Scientist: The target is a DUF6879 family protein from Streptomyces.

Target sequence: MAGLVTGEQRDKLFHTFQQEAFHLELKDAYRTTVEDGPYAKWQRGEDDDYAWFTPWLDQTRALTATGKKIRRVRVVSEPFTDYIRWEHSLTPLNLEAGEDIRWLPRRLLHGPVTFPVNGNDWWLFDREVLAVTHFREDGRYEGSELIEDPKIVGDCVRLRDQLWGLALPYDQYQSD

Starting minibinder sequence: RRSSGVRTRAEQAERARRLVGVVRDVVRERAAAGEPLTERQAFEAFSMYINAFLDPEIHQSVVDGIRALFVD

Predicted starting complex, target first:
């Protein structure tokens, strides 16, 4: 898997994109190291001051205040896993920071939907640069694969547009 | 005088203490789950957060605080 960059190197793209950073998330659970503490606290019903989340929220607020778009589609199974229930509960913080997150239950995927890049998660910057997320077999982050090949990027742009149109705003998709 | 985007030194110190607390919680949860976090993994996972502290003394206090979580 030559050419994987670190999360820190991938994150530099948030300093250079001009118009849109779009994120596709396809898993019902992630093993993100930063979340291990706060997720466990949530599972025990403990209070969260969101110190772990503030760096993302501050960056997002700064970017969206300049008119740039940060957009996300979370594709989820029903009923929600505990992880997705927790992440869904955080959505108002993302929205307040200006990140537009939409939710897409798998039951709404009708007809042929092709998931390029081996069905991995990815960020798409300015419809031109793809950062594909690679996970190890234990579910931990391995690295990101940066792709600018127009054919592969074009497939992801078409999928982005399809899924963004199908996905539901937070206020239209609530957990019971 | 400060712009709205600049935090005071006292505010930065408080954010630094909170970050060390975040890392401590992750270290504890990973150990309890049988997947102990190594020091290298902690610095990798939190590098963006650590590097946001530009004051050298506050940055060093974060580094020292994180390292202390792995010393016996």

Every structure and binding effect discussed here is a computed prediction; none comes from measurement.

Take a design with three binder replacements: arginine 7 to phenylalanine, arginine 15 to lysine and alanine 45 to glycine. Which is predicted to bind more tightly, this or the starting baseline?

Colleague: Neither; they look equivalent, so the baseline stays. Both arginines form salt bridges with the target's Asp58. Lys15 preserves its bridge, while Phe7 simply rests against Asp58. In the second helix, Gly45 gives up most of alanine's contact with the target's Thr33, but the binder's Phe46 now reaches that threonine, which may compensate.

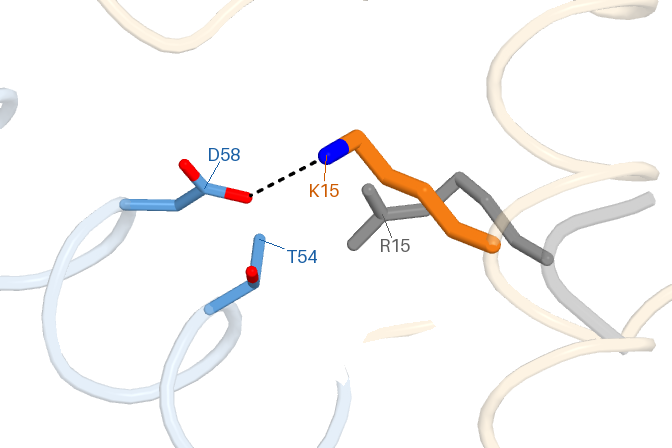
Arginine 15 to lysine beside the target's Thr54 and Asp58, with the old side chain gray, the new one orange and target residues blue. Only one of the repeated predictions is pictured each time, with dashes for its possible hydrogen bonds; only those that persist from model to model count as bonds in the text.

Scientist: Is the binder expected to hold on less or more avidly with alanine 45 to leucine?

Colleague: Far less avidly. Ala45 sits against the target's Thr33, whereas with leucine no reliable bound arrangement emerges. A branched, greasy side chain may fit poorly beside that small polar residue.

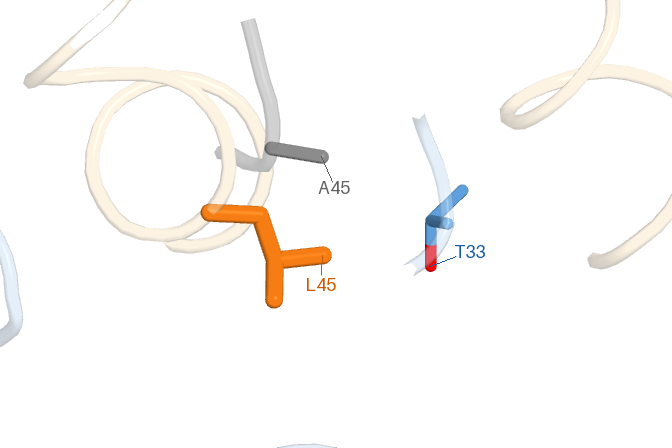
Alanine 45 to leucine next to the target's Thr33.

Scientist: Evaluate alanine 45 to arginine: a better, worse or equivalent predicted binder?

Colleague: Much worse. Again the binder has no dependable placement, so there are no new contacts to interpret. Arginine's length and charge may be hard to accommodate where a methyl group meets the target's Thr33.

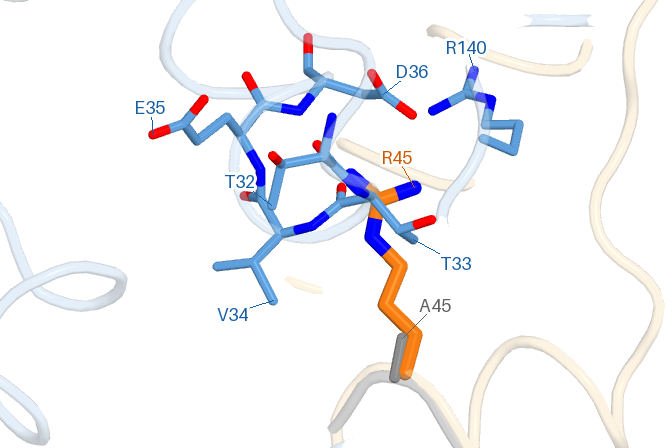
Alanine 45 to arginine, overlaid on the earlier pose, with the target's Thr32 through Asp36 and Arg140.

Scientist: Compare phenylalanine 46 to alanine with the baseline. Which has the tighter modelled binding?

Colleague: The baseline, by a wide margin. The binder's Phe46 lies against the target's Val34, a natural hydrophobic pairing. With the ring gone, the complex becomes uncertain, suggesting that this packing helps seat the second helix.

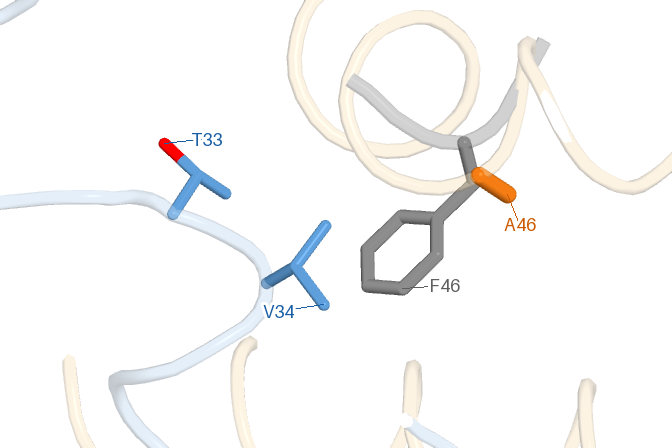
Phenylalanine 46 to alanine, overlaid on the earlier pose, near the target's Thr33 and Val34.

Scientist: Does leucine 37 to methionine make predicted binding less or more avid?

Colleague: Much less avid. This binder loop residue only grazes the target's Thr33, as either leucine or methionine, so the contacts don't explain the drop.

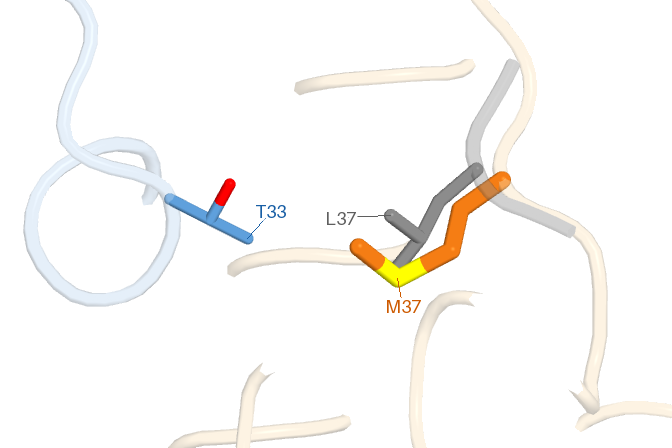
Leucine 37 to methionine near the target's Thr33.

Scientist: How does alanine 45 to histidine rate in the predictions: better, worse or equivalent?

Colleague: Worse, though less severely than leucine or arginine. His45 packs against the target's Thr33 just as alanine does. The ring apparently finds room, but it gains no hydrogen bond to offset any cost of fitting it in.

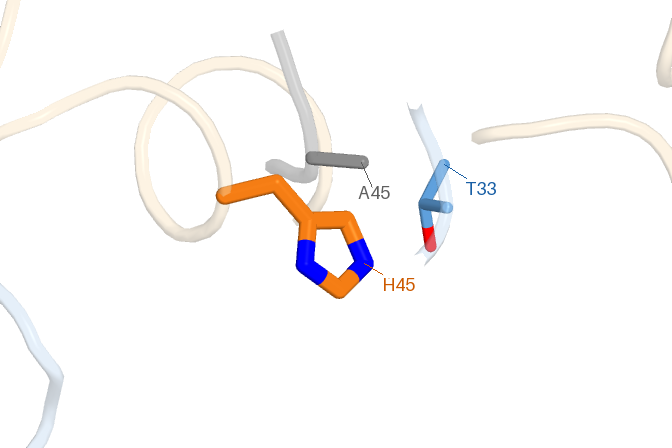
Alanine 45 to histidine beside the target's Thr33.

Scientist: Between glutamate 35 to arginine and the baseline, which is expected to bind more tightly?

Colleague: The baseline, by far. Glu35, in a binder loop, forms salt bridges with the target's Arg31 and Arg140. After the charge reversal, no convincing complex is found, plausibly because attraction to those arginines turns into repulsion.

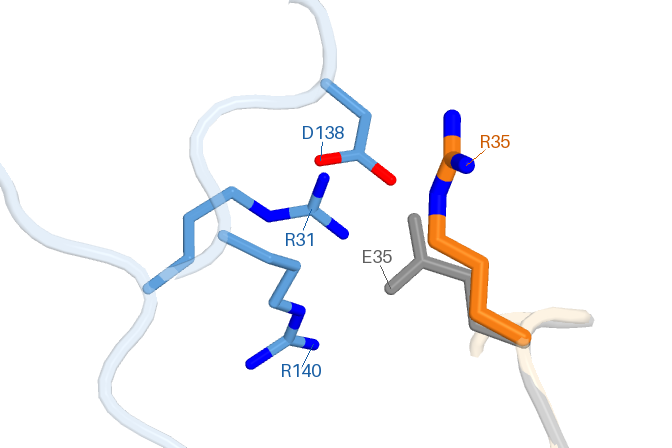
Glutamate 35 to arginine, overlaid on the earlier pose, with the target's Arg31, Asp138 and Arg140.

Scientist: Would leucine 19 to phenylalanine bind less or more avidly in the model?

Colleague: Far more avidly, and this design becomes the baseline. Leu19, in the binder's first helix, makes no consistent contact with the target. Phe19 reaches the target's Trp52 and Pro55, whose rings offer good surfaces for an aromatic side chain.

The binder also shifts. Its Glu44 now meets the target's Thr6, while its Arg7 and Arg15 come near the like-charged Arg61 on the target. The new packing and repositioning seem to outweigh any repulsion.

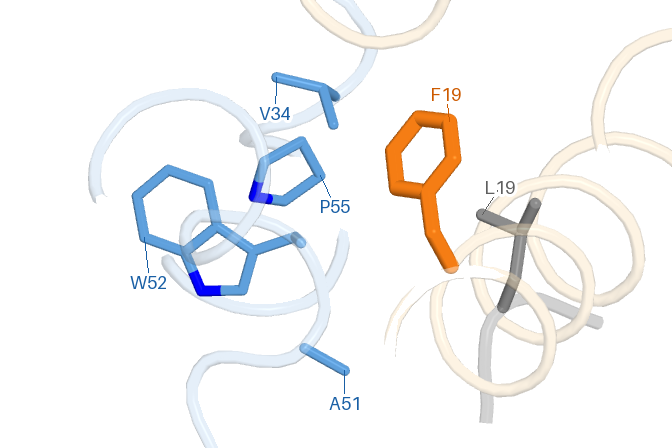
Leucine 19 to phenylalanine among the target's Val34, Ala51, Trp52 and Pro55.

Scientist: With Phe19 carried forward, is valine 62 to alanine computed to be better, worse or equivalent?

Colleague: Equivalent, so valine stays. Neither side chain at this position in the binder's third helix has a lasting target contact. The binder's Tyr49 picks up the target's Phe53, with no evident benefit.

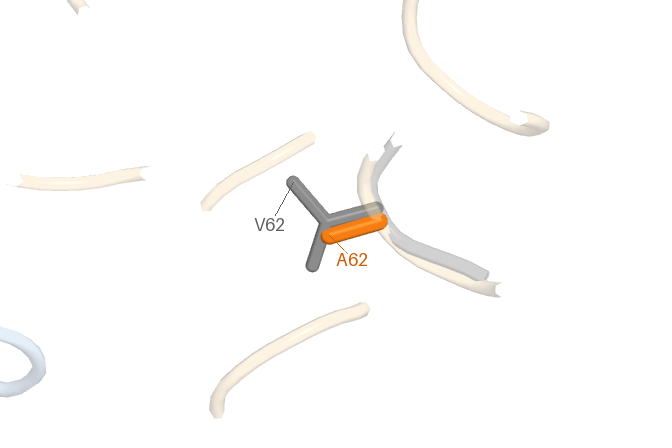
Valine 62 to alanine, with no target residue close enough to be drawn.

Scientist: Consider alanine 45 to lysine, phenylalanine 46 to isoleucine and tyrosine 49 to glutamate together. Does this design or the baseline have the tighter predicted binding?

Colleague: The baseline, by a long way. Lys45 hardly reaches the target's Thr33, and Ile46 keeps the target's Val34 but loses Thr33. Tyr49 lies across the target's Val34, Pro55 and Trp56; Glu49 instead contacts Thr32, Thr33 and Tyr141, hydrogen bonding to Thr33.

The binder moves, and its Arg7 loses the bridge to the target's Asp58. New polar contacts seem a poor exchange for aromatic packing, though no single replacement can be blamed.

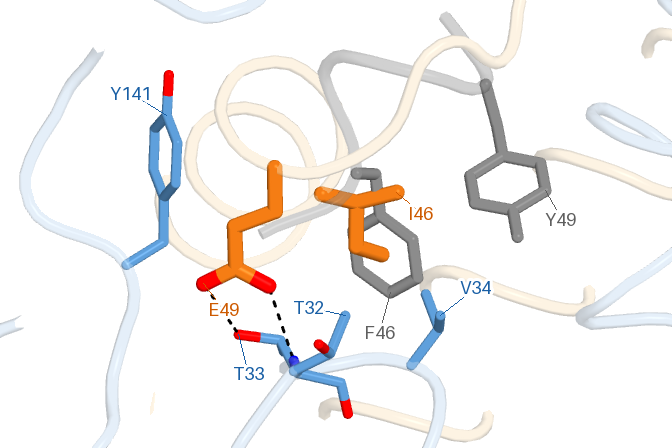
Tyrosine 49 to glutamate and phenylalanine 46 to isoleucine, with the old binder overlaid on the new pose, near the target's Thr32, Thr33, Val34 and Tyr141.

Scientist: What about phenylalanine 19 to leucine, asparagine 51 to isoleucine and alanine 52 to phenylalanine: less or more avid in the prediction?

Colleague: Less avid. Leu19 touches the target's Pro55 but not Trp52. The binder's Asn51 hydrogen bonds to the target's Asp11 and, through backbone, to its His15; Ile51 only packs there and against Lys12. Phe52 trades alanine's contact with the target's Pro55 for His15 and Ala62, keeping Gln59.

In the shifted pose, the binder's Arg18 takes over the bridge to the target's Asp58 from Arg7 and Arg15. Undoing Phe19 probably contributes, but the effects can't be separated.

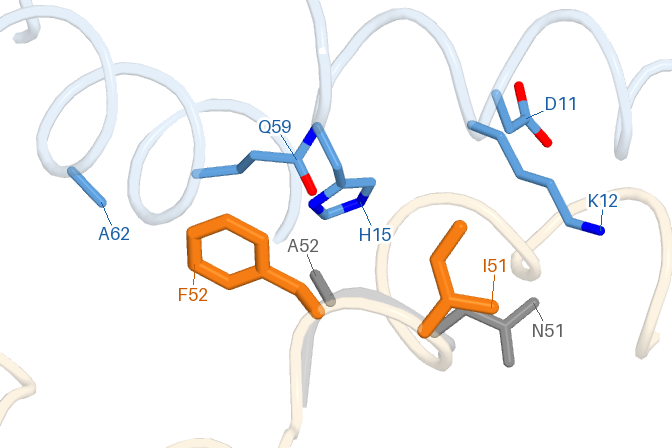
Asparagine 51 to isoleucine and alanine 52 to phenylalanine, with the old binder overlaid on the new pose, near the target's Asp11, Lys12, His15, Gln59 and Ala62.

Scientist: Evaluate methionine 48 to glutamate, asparagine 51 to isoleucine and leucine 54 to phenylalanine. Is the predicted binder better, worse or equivalent?

Colleague: Far worse. The binder's Met48 nestles against the target's Arg10, Phe14 and Trp56, with a backbone hydrogen bond to Asp11. Glu48 loses these, touching Gly7 and bringing negative charge near Asp11. Ile51 gives up asparagine's hydrogen bonds and meets the target's Glu8, while Phe54 loses even leucine's faint contacts.

The binder is displaced, taking Phe19 off the target's Pro55. A carboxylate seems ill suited to methionine's site, although it isn't tested alone.

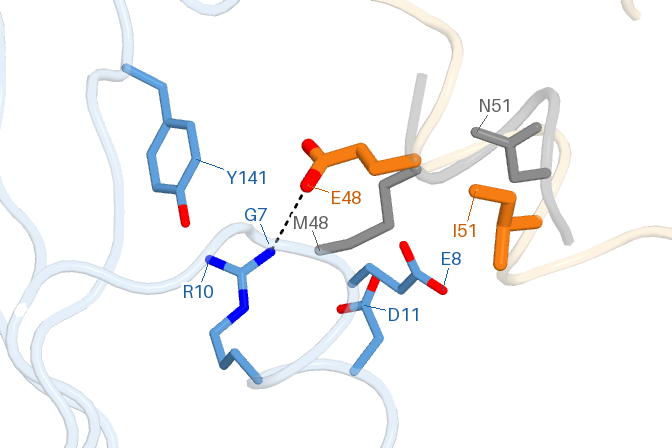
Methionine 48 to glutamate and asparagine 51 to isoleucine, with the old binder overlaid on the new pose, near the target's Gly7, Glu8, Arg10, Asp11 and Tyr141.

Scientist: Set phenylalanine 19 to valine, serine 47 to lysine and methionine 48 to tyrosine against the baseline. Which is modelled to bind more tightly?

Colleague: The baseline, by a large margin. Val19 no longer reaches the target's Trp52 or Pro55. Ser47 touches the target's Gly7 and hydrogen bonds to Asp11, whereas Lys47 forms a salt bridge with Glu8. Tyr48 lies on the target's Glu8 and Asp11, away from methionine's aromatic partners.

The pose changes and the binder's Asp25 gains a bridge to the target's Lys41, but the added ion pairs apparently cannot make up for the lost packing.

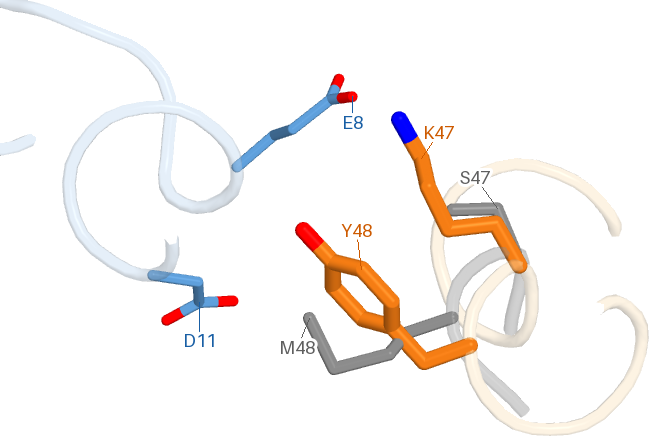
Methionine 48 to tyrosine and serine 47 to lysine, with the old binder overlaid on the new pose, beside the target's Glu8 and Asp11.

Scientist: Is tyrosine 49 to arginine expected to bind less or more avidly?

Colleague: Far less avidly. The binder's tyrosine covers the target's Val34, Pro55 and Trp56, and with arginine the docking becomes unreliable. Together with the Glu49 design, this suggests that the nonpolar patch prefers a ring to a charge of either sign.

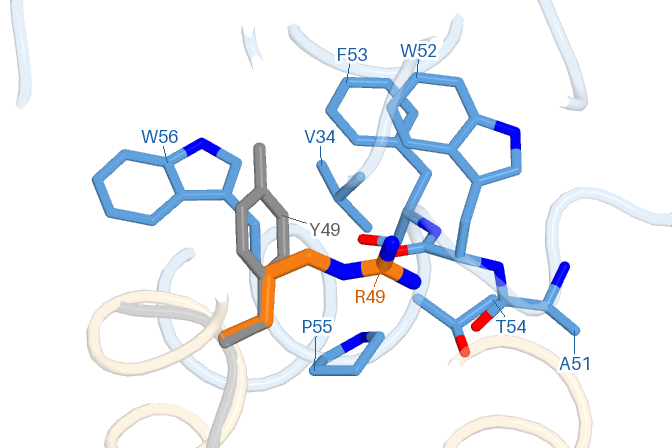
Tyrosine 49 to arginine, overlaid on the earlier pose, with the target's Val34 and Ala51 through Trp56.

Scientist: How do the predictions rate arginine 15 to histidine, alanine 45 to glutamine and leucine 54 to arginine: better, worse or equivalent?

Colleague: Better, and all three enter the baseline. The binder's His15 still touches the target's Thr54 and swaps the Asp58 salt bridge for a hydrogen bond, while removing a positive charge near Arg61. Gln45 keeps alanine's packing on the target's Thr33 and adds a hydrogen bond. Its flexible, neutral amide may suit that spot in a way the other large side chains don't.

In the loop, Leu54 only brushes the target's His15, Gln59 and Ala62, whereas Arg54 settles against that histidine. Any of the three replacements could contribute.

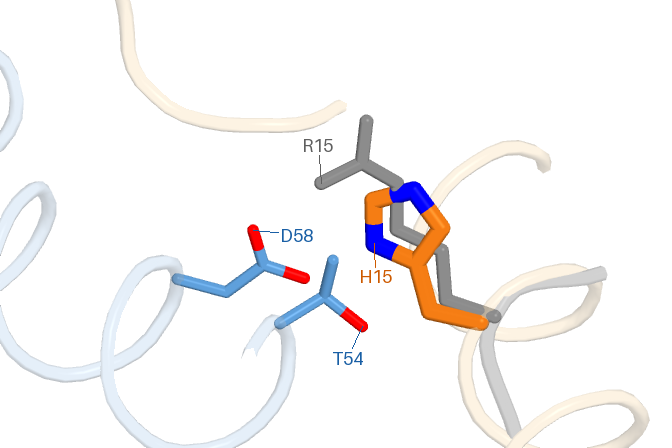
Arginine 15 to histidine beside the target's Thr54 and Asp58.

Scientist: Compare histidine 15 to alanine, glutamate 44 to lysine and phenylalanine 53 to tryptophan with that baseline. Which has the tighter computed binding?

Colleague: Neither; they come out about level, and the baseline stays. Ala15 loses the hydrogen bond to the target's Asp58 and scarcely reaches Thr54. Lys44 keeps the target's Tyr141, drops Thr6 and hydrogen bonds to the backbone of Glu142 instead of Gly7. Trp53 rests on the target's Pro55 as phenylalanine does. These positions seem tolerant, unless gains and losses cancel.

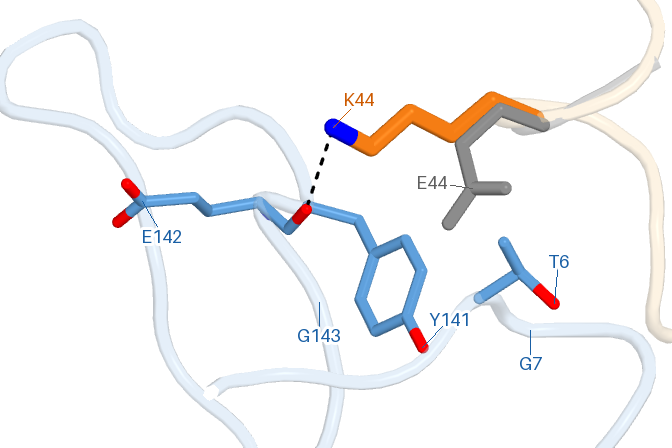
Glutamate 44 to lysine near the target's Thr6, Gly7, Tyr141, Glu142 and Gly143.

Scientist: Which design is best overall, and what does this target want?

Colleague: The one carrying Phe19, His15, Gln45 and Arg54. It is predicted to bind far better than the start, with a confidently modelled interface.

Final sequence: RRSSGVRTRAEQAEHARRFVGVVRDVVRERAAAGEPLTERQAFEQFSMYINAFRDPEIHQSVVDGIRALFVD

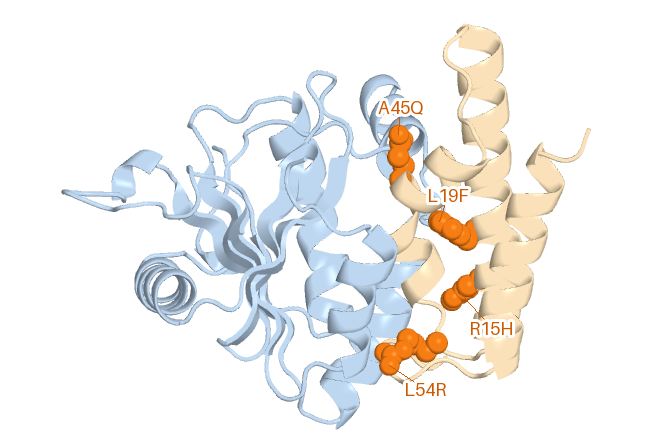
The final complex, with the target pale blue, the binder pale orange and side chains that differ from the start as orange spheres.

The predictions favor aromatic side chains at binder positions 19, 46 and 49, around the target's Thr33, Val34, Trp52, Pro55 and Trp56. Phe19 gives the clearest gain, although its final steady contact is with Pro55 alone. With less certainty, since these change only in combination, they favor a flexible hydrophobic Met48 against the target's Arg10, Phe14 and Trp56, and neutral hydrogen bonders: Ser47 and Asn51 for the target's Asp11, and Gln45 for its Thr33. Binder positions 7, 15, 44, 53 and 62 look more forgiving.

The predictions argue against leucine, arginine or histidine at binder position 45, alanine at 46, charges at 49 and probably 48, arginine at 35 and, for unexplained reasons, methionine at 37. Above all, they favor keeping the hydrophobic packing intact, with polar contacts added around it.